How do you grip a protein surface where greasy patches sit right beside charged side chains? That is the problem posed by this site on a BLUF domain-containing protein from Stenotrophomonas. Its helices mix alanine, valine and proline with lysine and acidic residues, and a polar loop runs alongside. Our candidate binder is a 69-residue miniprotein.

The target sequence: MPLRAVVYASQVAADLSAERLESLAADAARFNRMAGVTGVLLHDGDRFVQYFEGPEDGVASVYERVMQSTSHTDIVELARGRVSSRQFPCWAMHRLPADQLLVGKLARADWSRFKKSGPDDIAGSMWGIDVLAVALAPYVEAA

The starting binder: GLRRFKRALRRIVRAAQRGNPRQFKAAMRRFLRLERDNPHAVLDDEMLAAAVLAYREFRRLRAEDARNQ

Here is the predicted structure of the unmutated complex.
């Protein structure tokens, strides 16, 4: 089954409370699970950066929901494309509060590929997916 | 703060130089626990690049172990 991925950045809505964010994230995780979508949502209080992956129709449905959500504005697609395997299969949507420097680095990162670096990759390349992978590694590896 | 992260990364590098995969994996797990326990700590660009390289190697070794089982 071909997999697609999307990464976007957006501005958190000015009136979004922590309680409402928690509720929306739980609802989004439930929707994503039904759509066969896995991924992560990072937020620094001002911005979101989200990576999600799954079957094409599931990703399209999730992205449509993202575009219609009132939780944020100024949505900018950083990249979309094919992936050969899931990069973050553990969660329908893992919500990670993050430092604004990390969120900024991810928003400006190179997203020209979605596959985490492996043994055959050129050393010294630092892709957005690799930065994201390191940020999430404590939650993946410590589980 | 950041001195603990630099020390942890140096331990990973030393384990790699000694060619001891078990020590490398242990040092990497310790680094990841430190990162989890300090979610607001910000790695500078040099530390982040080192962490990316270390994590690439960590994943490689785990995959190698799985194939050699």
């Amino acid at each position: 089954m071909p997999l697609r991925a999307v990464v976007y950045a957006s501005q958190v809505a000015a009136d979004l409370s922590a309680e409402r964010l928690e509720s929306l994230a739980a609802d989004a995780a439930r929707f994503n699970r039904m759509a066969g979508v896995t991924g992560v949502l990072l937020h620094d209080g001002d911005r979101f950066v989200q990576y999600f992956e799954g079957p094409e129709d599931g990703v399209a449905s999730v992205y449509e929901r993202v575009m219609q959500s009132t939780s944020h504005t100024d949505i900018v697609e950083l990249a979309r494309g094919r992936v050969s395997s899931r990069q973050f299969p553990c969660w329908a949507m893992h919500r990670l509060p993050a430092d604004q420097l990390l969120v900024g680095k991810l928003a400006r990162a190179d997203w020209s590929r979605f596959k985490k670096s492996g043994p055959d990759d050129i050393a010294g390349s630092m892709w957005g997916i690799d930065v994201l992978a390191v940020a999430l590694a404590p939650y993946v590896e410590a589980a | 703060g950041l001195r603990r992260f630099k020390r942890a990364l140096r331990r990973i590098v030393r384990a790699a130089q000694r060619g001891n995969p078990r020590q490398f994996k242990a040092a990497m797990r310790r680094f990841l626990r430190l990162e989890r326990d300090n979610p607001h700590a910000v790695l500078d660009d040099e530390m982040l690049a080192a962490a990316v390289l270390a994590y690439r190697e960590f994943r490689r070794l785990r995959a190698e172990d799985a194939r050699n089982q």

Every structure and binding outcome here is computed, and nothing has been measured. Each step changes the best binder so far, called the parent.

Would L32->R leave binding to the target unaffected?

Prediction: No, binding drops sharply. In the parent, L32 on the second helix rests against target A137, P138 and E141. With arginine, no reliable bound arrangement emerges, plausibly because a long, charged side chain suits the nonpolar alanine and proline poorly.

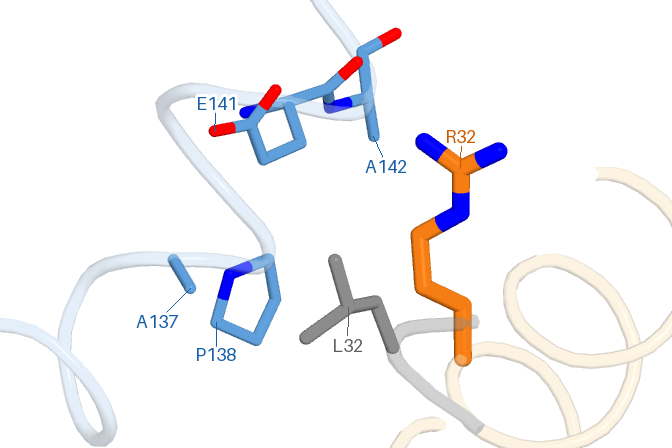
L32->R overlaid on the parent's pose near target A137, P138 and E141, with the old side chain gray, the new one orange and target residues blue. The close-ups each come from a single predicted structure, whose polar contacts are dashed; the discussion ignores those that don't recur across predictions.

Does combining L43->S with R59->K make a stronger binder than the parent?

Prediction: No, a much weaker one, with no dependable pose. The parent's loop residue L43 only grazes target K105, while R59, on the third helix, lies against target K116 and hydrogen-bonds to the S117 backbone. This step alone cannot divide the blame.

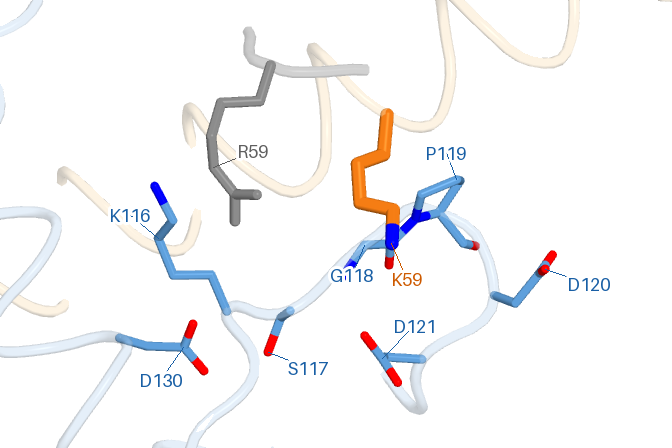
R59->K overlaid on the parent's pose, beside target K116, S117 and D130.

What effect does F58->L have on binding?

Prediction: Unfavourable; binding suffers. F58, on the binder's third helix, leans on target E141, and with leucine the docking becomes uncertain. The broad ring may cover glutamate's carbon stem better than leucine can.

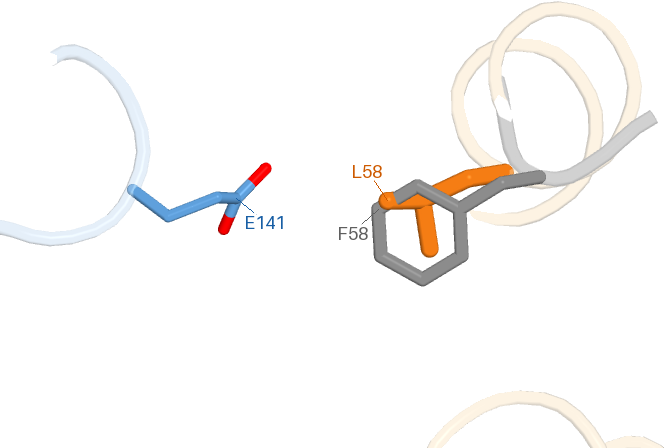
F58->L beside target E141.

Which binds more tightly, the R56->N variant or the parent?

Prediction: The variant, by a wide margin. R56, on the third helix, forms a salt bridge with target D130 and hydrogen bonds to S117 and the S125 backbone. Asparagine merely brushes S117 and D130, so the contacts do not explain the gain. This variant becomes the parent.

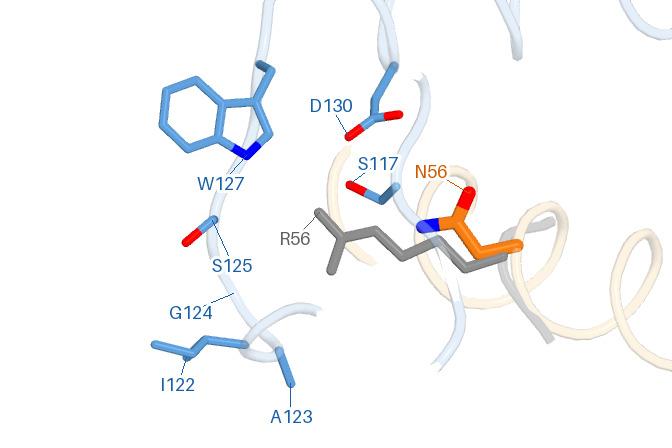
R56->N among target S117, S125 and D130.

Does binding go down when this new parent receives L32->R?

Prediction: Yes, steeply. Leucine still sits against target A137, P138 and E141, and arginine again leaves the binder without a convincing placement.

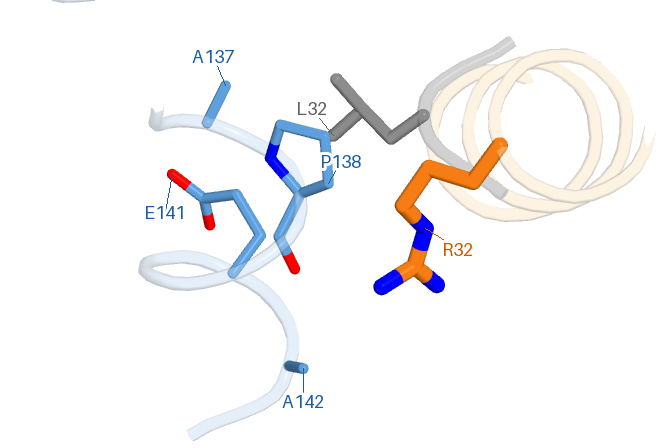
L32->R overlaid on the parent's pose, near target A137, P138 and E141.

Is R59->K alone worse at binding than the parent?

Prediction: No, it is about equivalent. Lysine gives up the packing on target K116 and the hydrogen bond to the S117 backbone, while remaining near K116's like charge. Those contacts seem dispensable, and suspicion for the earlier double change shifts to L43->S. The parent keeps R59.

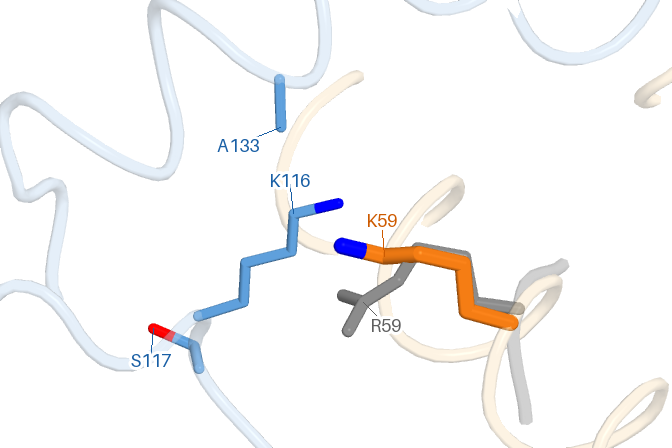
R59->K near target K116, S117 and A133.

Is it true that L43->V would leave binding unaffected?

Prediction: No, binding falls a long way, and no trustworthy pose remains. Leucine's glancing contact with target K105 hardly accounts for that. Perhaps leucine helps shape the binder's loop in a way that valine and serine cannot.

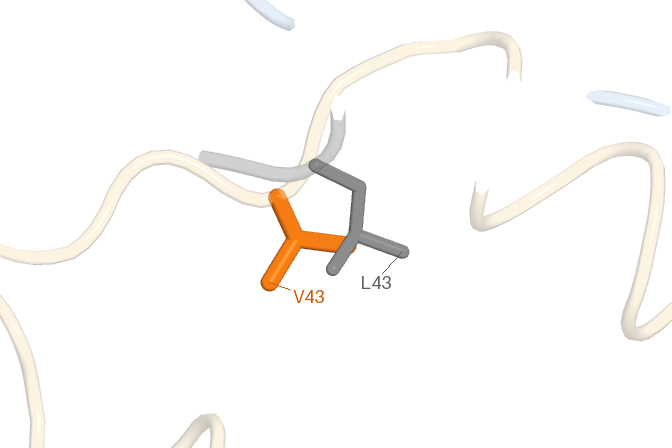
L43->V overlaid on the parent's pose, with no target residue near enough to draw.

Is the N56->Q variant a stronger binder than the parent?

Prediction: No, far weaker. Glutamine, one methylene longer, settles against target S117. Elsewhere, binder R36 loses its hydrogen bond to the backbone of target P138, and binder V52 leaves target D130. The cost may lie in these more distant losses.

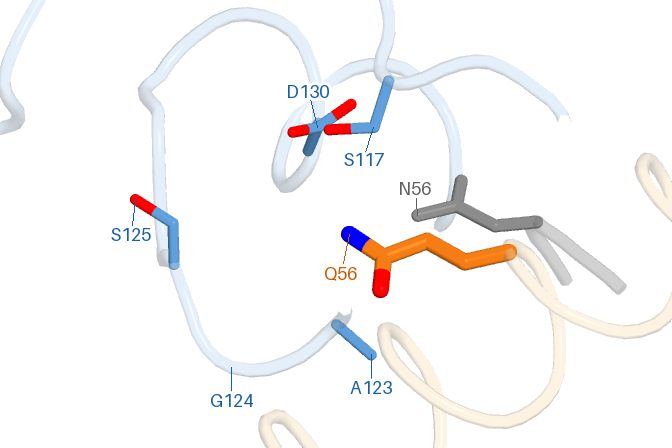
N56->Q near target S117, S125 and D130.

How does R59->N affect binding?

Prediction: Unfavourably; binding weakens. Asparagine loses arginine's contacts with target K116 and S117 and just reaches E141. Binder N56 gains a hydrogen bond to the S117 backbone, but binder R36 loses its bond to target P138, and binder V52 comes off target M126. Since lysine is tolerated, length or positive charge may matter here.

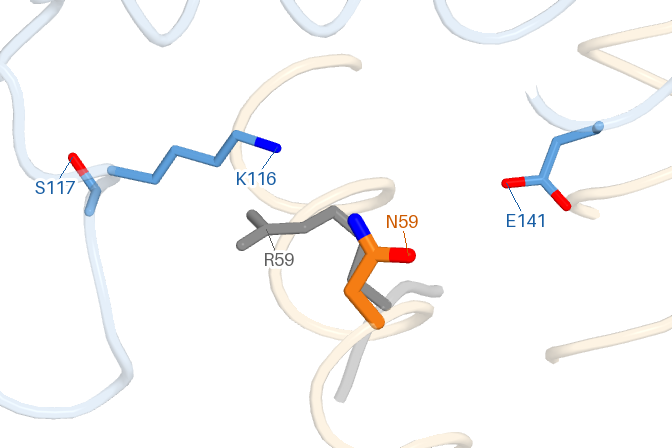
R59->N with target K116, S117 and E141.

Which holds the target more tightly, the parent or a variant with both E35->R and N56->R?

Prediction: The variant. On the second helix, E35 rests on target P138, whereas R35 skims V134, A135 and P138. The restored R56 hydrogen-bonds to target S117 and lies against S117 and G118, while binder R36 and L48 lose some packing. These contacts offer no clear cause for the gain. Both changes carry forward into the new parent.

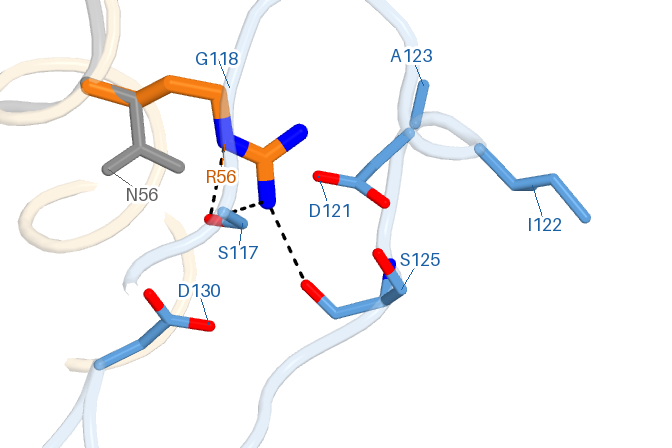
N56->R beside target S117, G118 and D130.

With those two arginines in place, does L32->R lower binding?

Prediction: Yes, greatly. Once more, replacing the leucine that covers target A137, P138 and E141 leaves no credible complex. The same result in three parents suggests a need for nonpolar packing here.

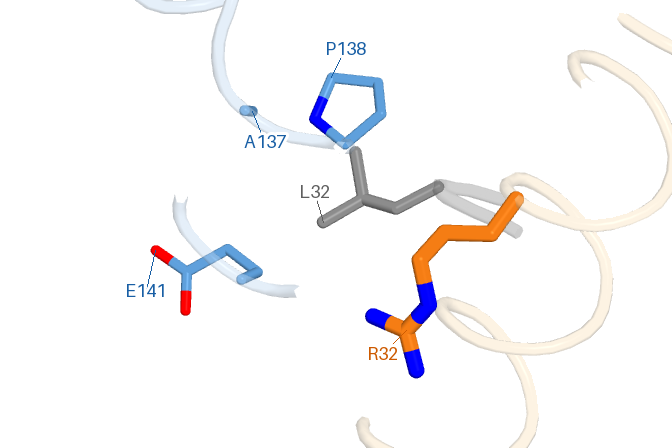
L32->R overlaid on the parent's pose, beside target A137, P138 and E141.

Is the R59->D variant worse at binding than the parent?

Prediction: Yes, much worse. Arginine touches target K116 and S117, while aspartate yields no settled pose. An acid might look like a good partner for K116, but the series suggests otherwise: long and positive does best, short and neutral less well, short and negative worst.

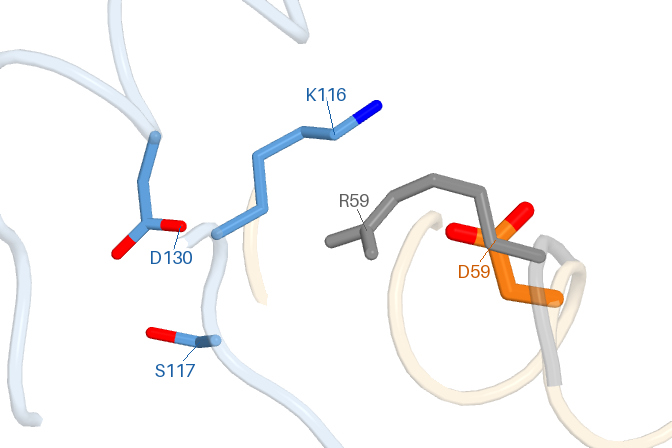
R59->D overlaid on the parent's pose, near target K116, S117 and D130.

Would binding be unaffected by R35->P?

Prediction: No, it drops heavily. The binder shifts, and position 35 moves from target V134, A135 and P138 to L101. Binder K25 and M28 find new contacts, but binder L32 loses target A137 and E141, and binder V42 loses target D99. Proline lacks a backbone NH and may distort the second helix.

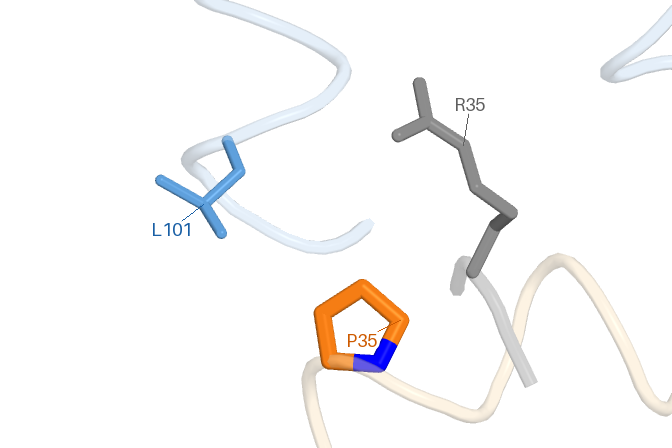
R35->P near target L101, with the old binder overlaid on the new pose.

Does R36->Y give a stronger binder than the parent?

Prediction: No, an equivalent one. On the second helix, tyrosine packs against target P138, Y139 and A142, which arginine only grazes. The fuller contact brings no evident benefit, so R36 stays.

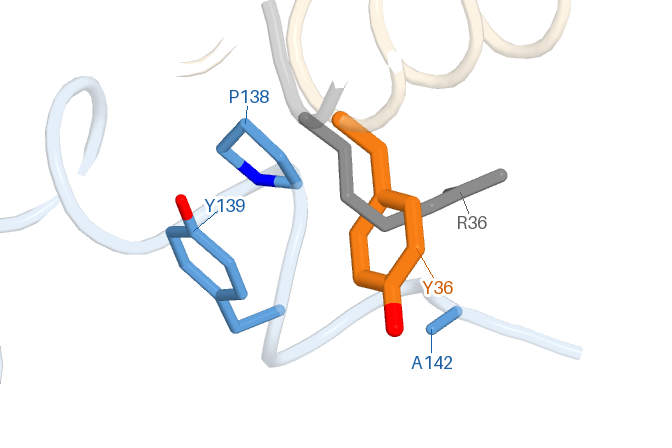
R36->Y with target P138, Y139 and A142.

What do R35->I and L43->V together do to binding?

Prediction: The effect is strongly unfavourable. In the parent, R35 touches the target lightly and L43 has no consistent contact. Now the binder shifts, putting I35 on target D99 and V43 on target L101, and pulling binder L32 off target A137 and E141. L43->V is already harmful alone in an earlier parent, so isoleucine's share is unknown.

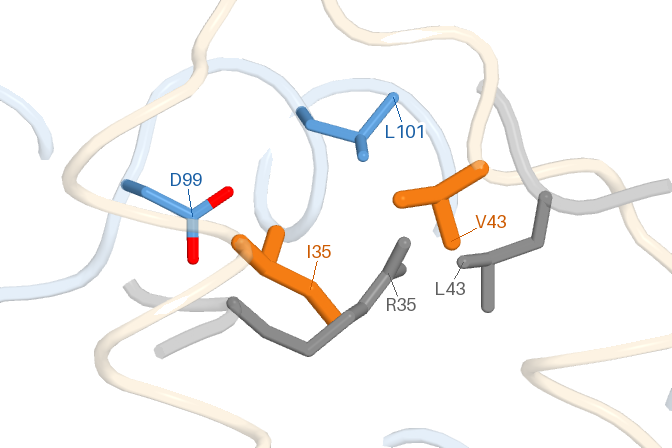
R35->I and L43->V near target D99 and L101, with the old binder overlaid on the new pose.

Between the parent and a variant carrying L32->R and R56->Q, which binds more tightly?

Prediction: The parent, by far. Its L32 covers the patch around target P138 and its R56 engages target S117 and G118, while the variant has no reliable pose. L32->R alone does similar damage, so we learn little about glutamine.

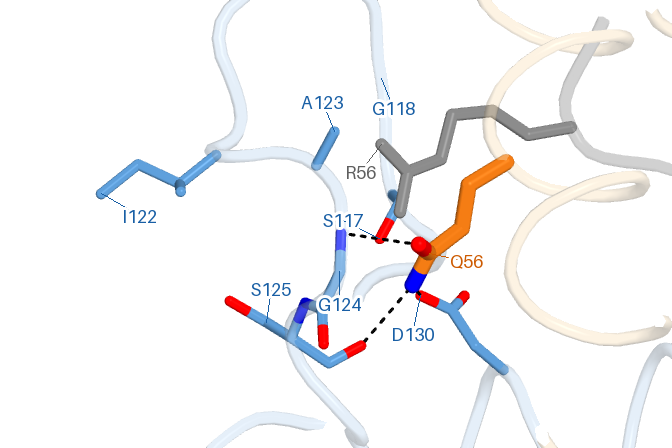
R56->Q near target S117, G118 and D130.

Does binding go down with F58->L in the current parent?

Prediction: Yes, sharply. Leucine scarcely reaches target E141. Binder Y55 also loses its hydrogen bond to E141 and its packing on E141 and A133, although binder L48 and A51 gain contact with target V134. The phenylalanine ring may help hold the neighbouring tyrosine in place.

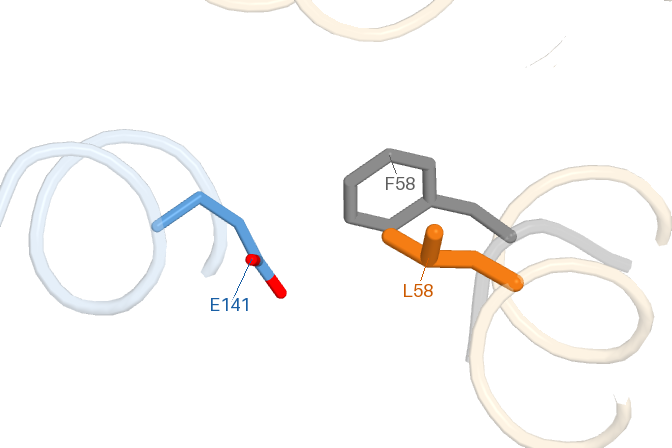
F58->L next to target E141.

Is the D45->N variant a poorer binder than the parent?

Prediction: No, it is about the same. D45, on the third helix, forms a salt bridge with target K105, while asparagine only brushes L101 and K105. Surface salt bridges often add little because water competes for both charges, which may apply here. D45 stays.

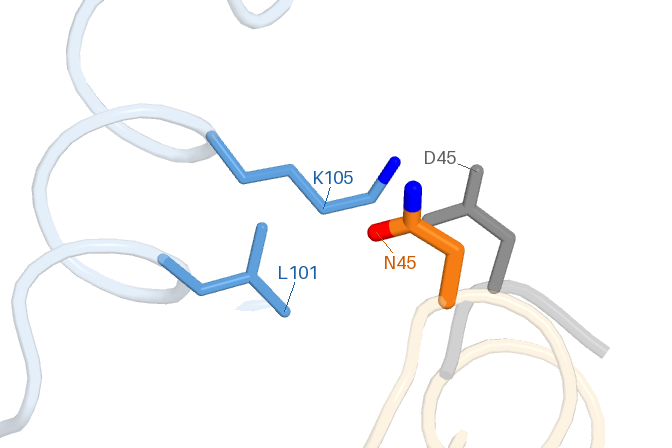
D45->N beside target L101 and K105.

The best design overall comes from the step combining E35->R and N56->R: GLRRFKRALRRIVRAAQRGNPRQFKAAMRRFLRLRRDNPHAVLDDEMLAAAVLAYREFRRLRAEDARNQ

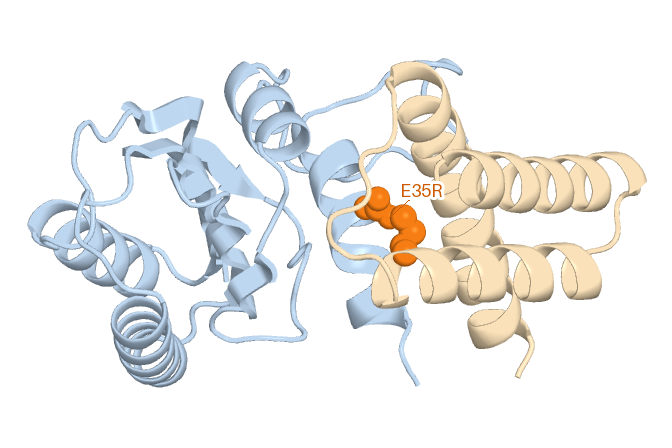
The whole final complex, with the target pale blue, the binder pale orange and the side chain that differs from the start as orange spheres.

Because position 56 returns to arginine, this design differs from the start only by E35->R, yet its predicted binding is far better. That comparison isolates the change. Removing a negative charge near an acidic stretch of the target may help, although R35 forms no modelled salt bridge.

So what does this target want? The predictions favour nonpolar and aromatic cover for its helix from D130 to E141. The best evidence is for binder L32 against target A137 and P138, and binder F58 beside target E141, where binder Y55 adds a hydrogen bond. The binder's V42, L48, V52, R60 and R62 also sit in the modelled interface, though they, like Y55, go untested.

The predictions also favour leucine at binder position 43, arginine at 35 and a long, positive side chain at 59. Position 56 depends on context: asparagine does best alongside E35, while the best design pairs arginine with R35. Tyrosine at 36 and asparagine at 45 are tolerated. The changes to avoid, by these predictions, are arginine at 32, proline at 35, valine and probably serine at 43, glutamine at 56, leucine at 58, and asparagine or especially aspartate at 59.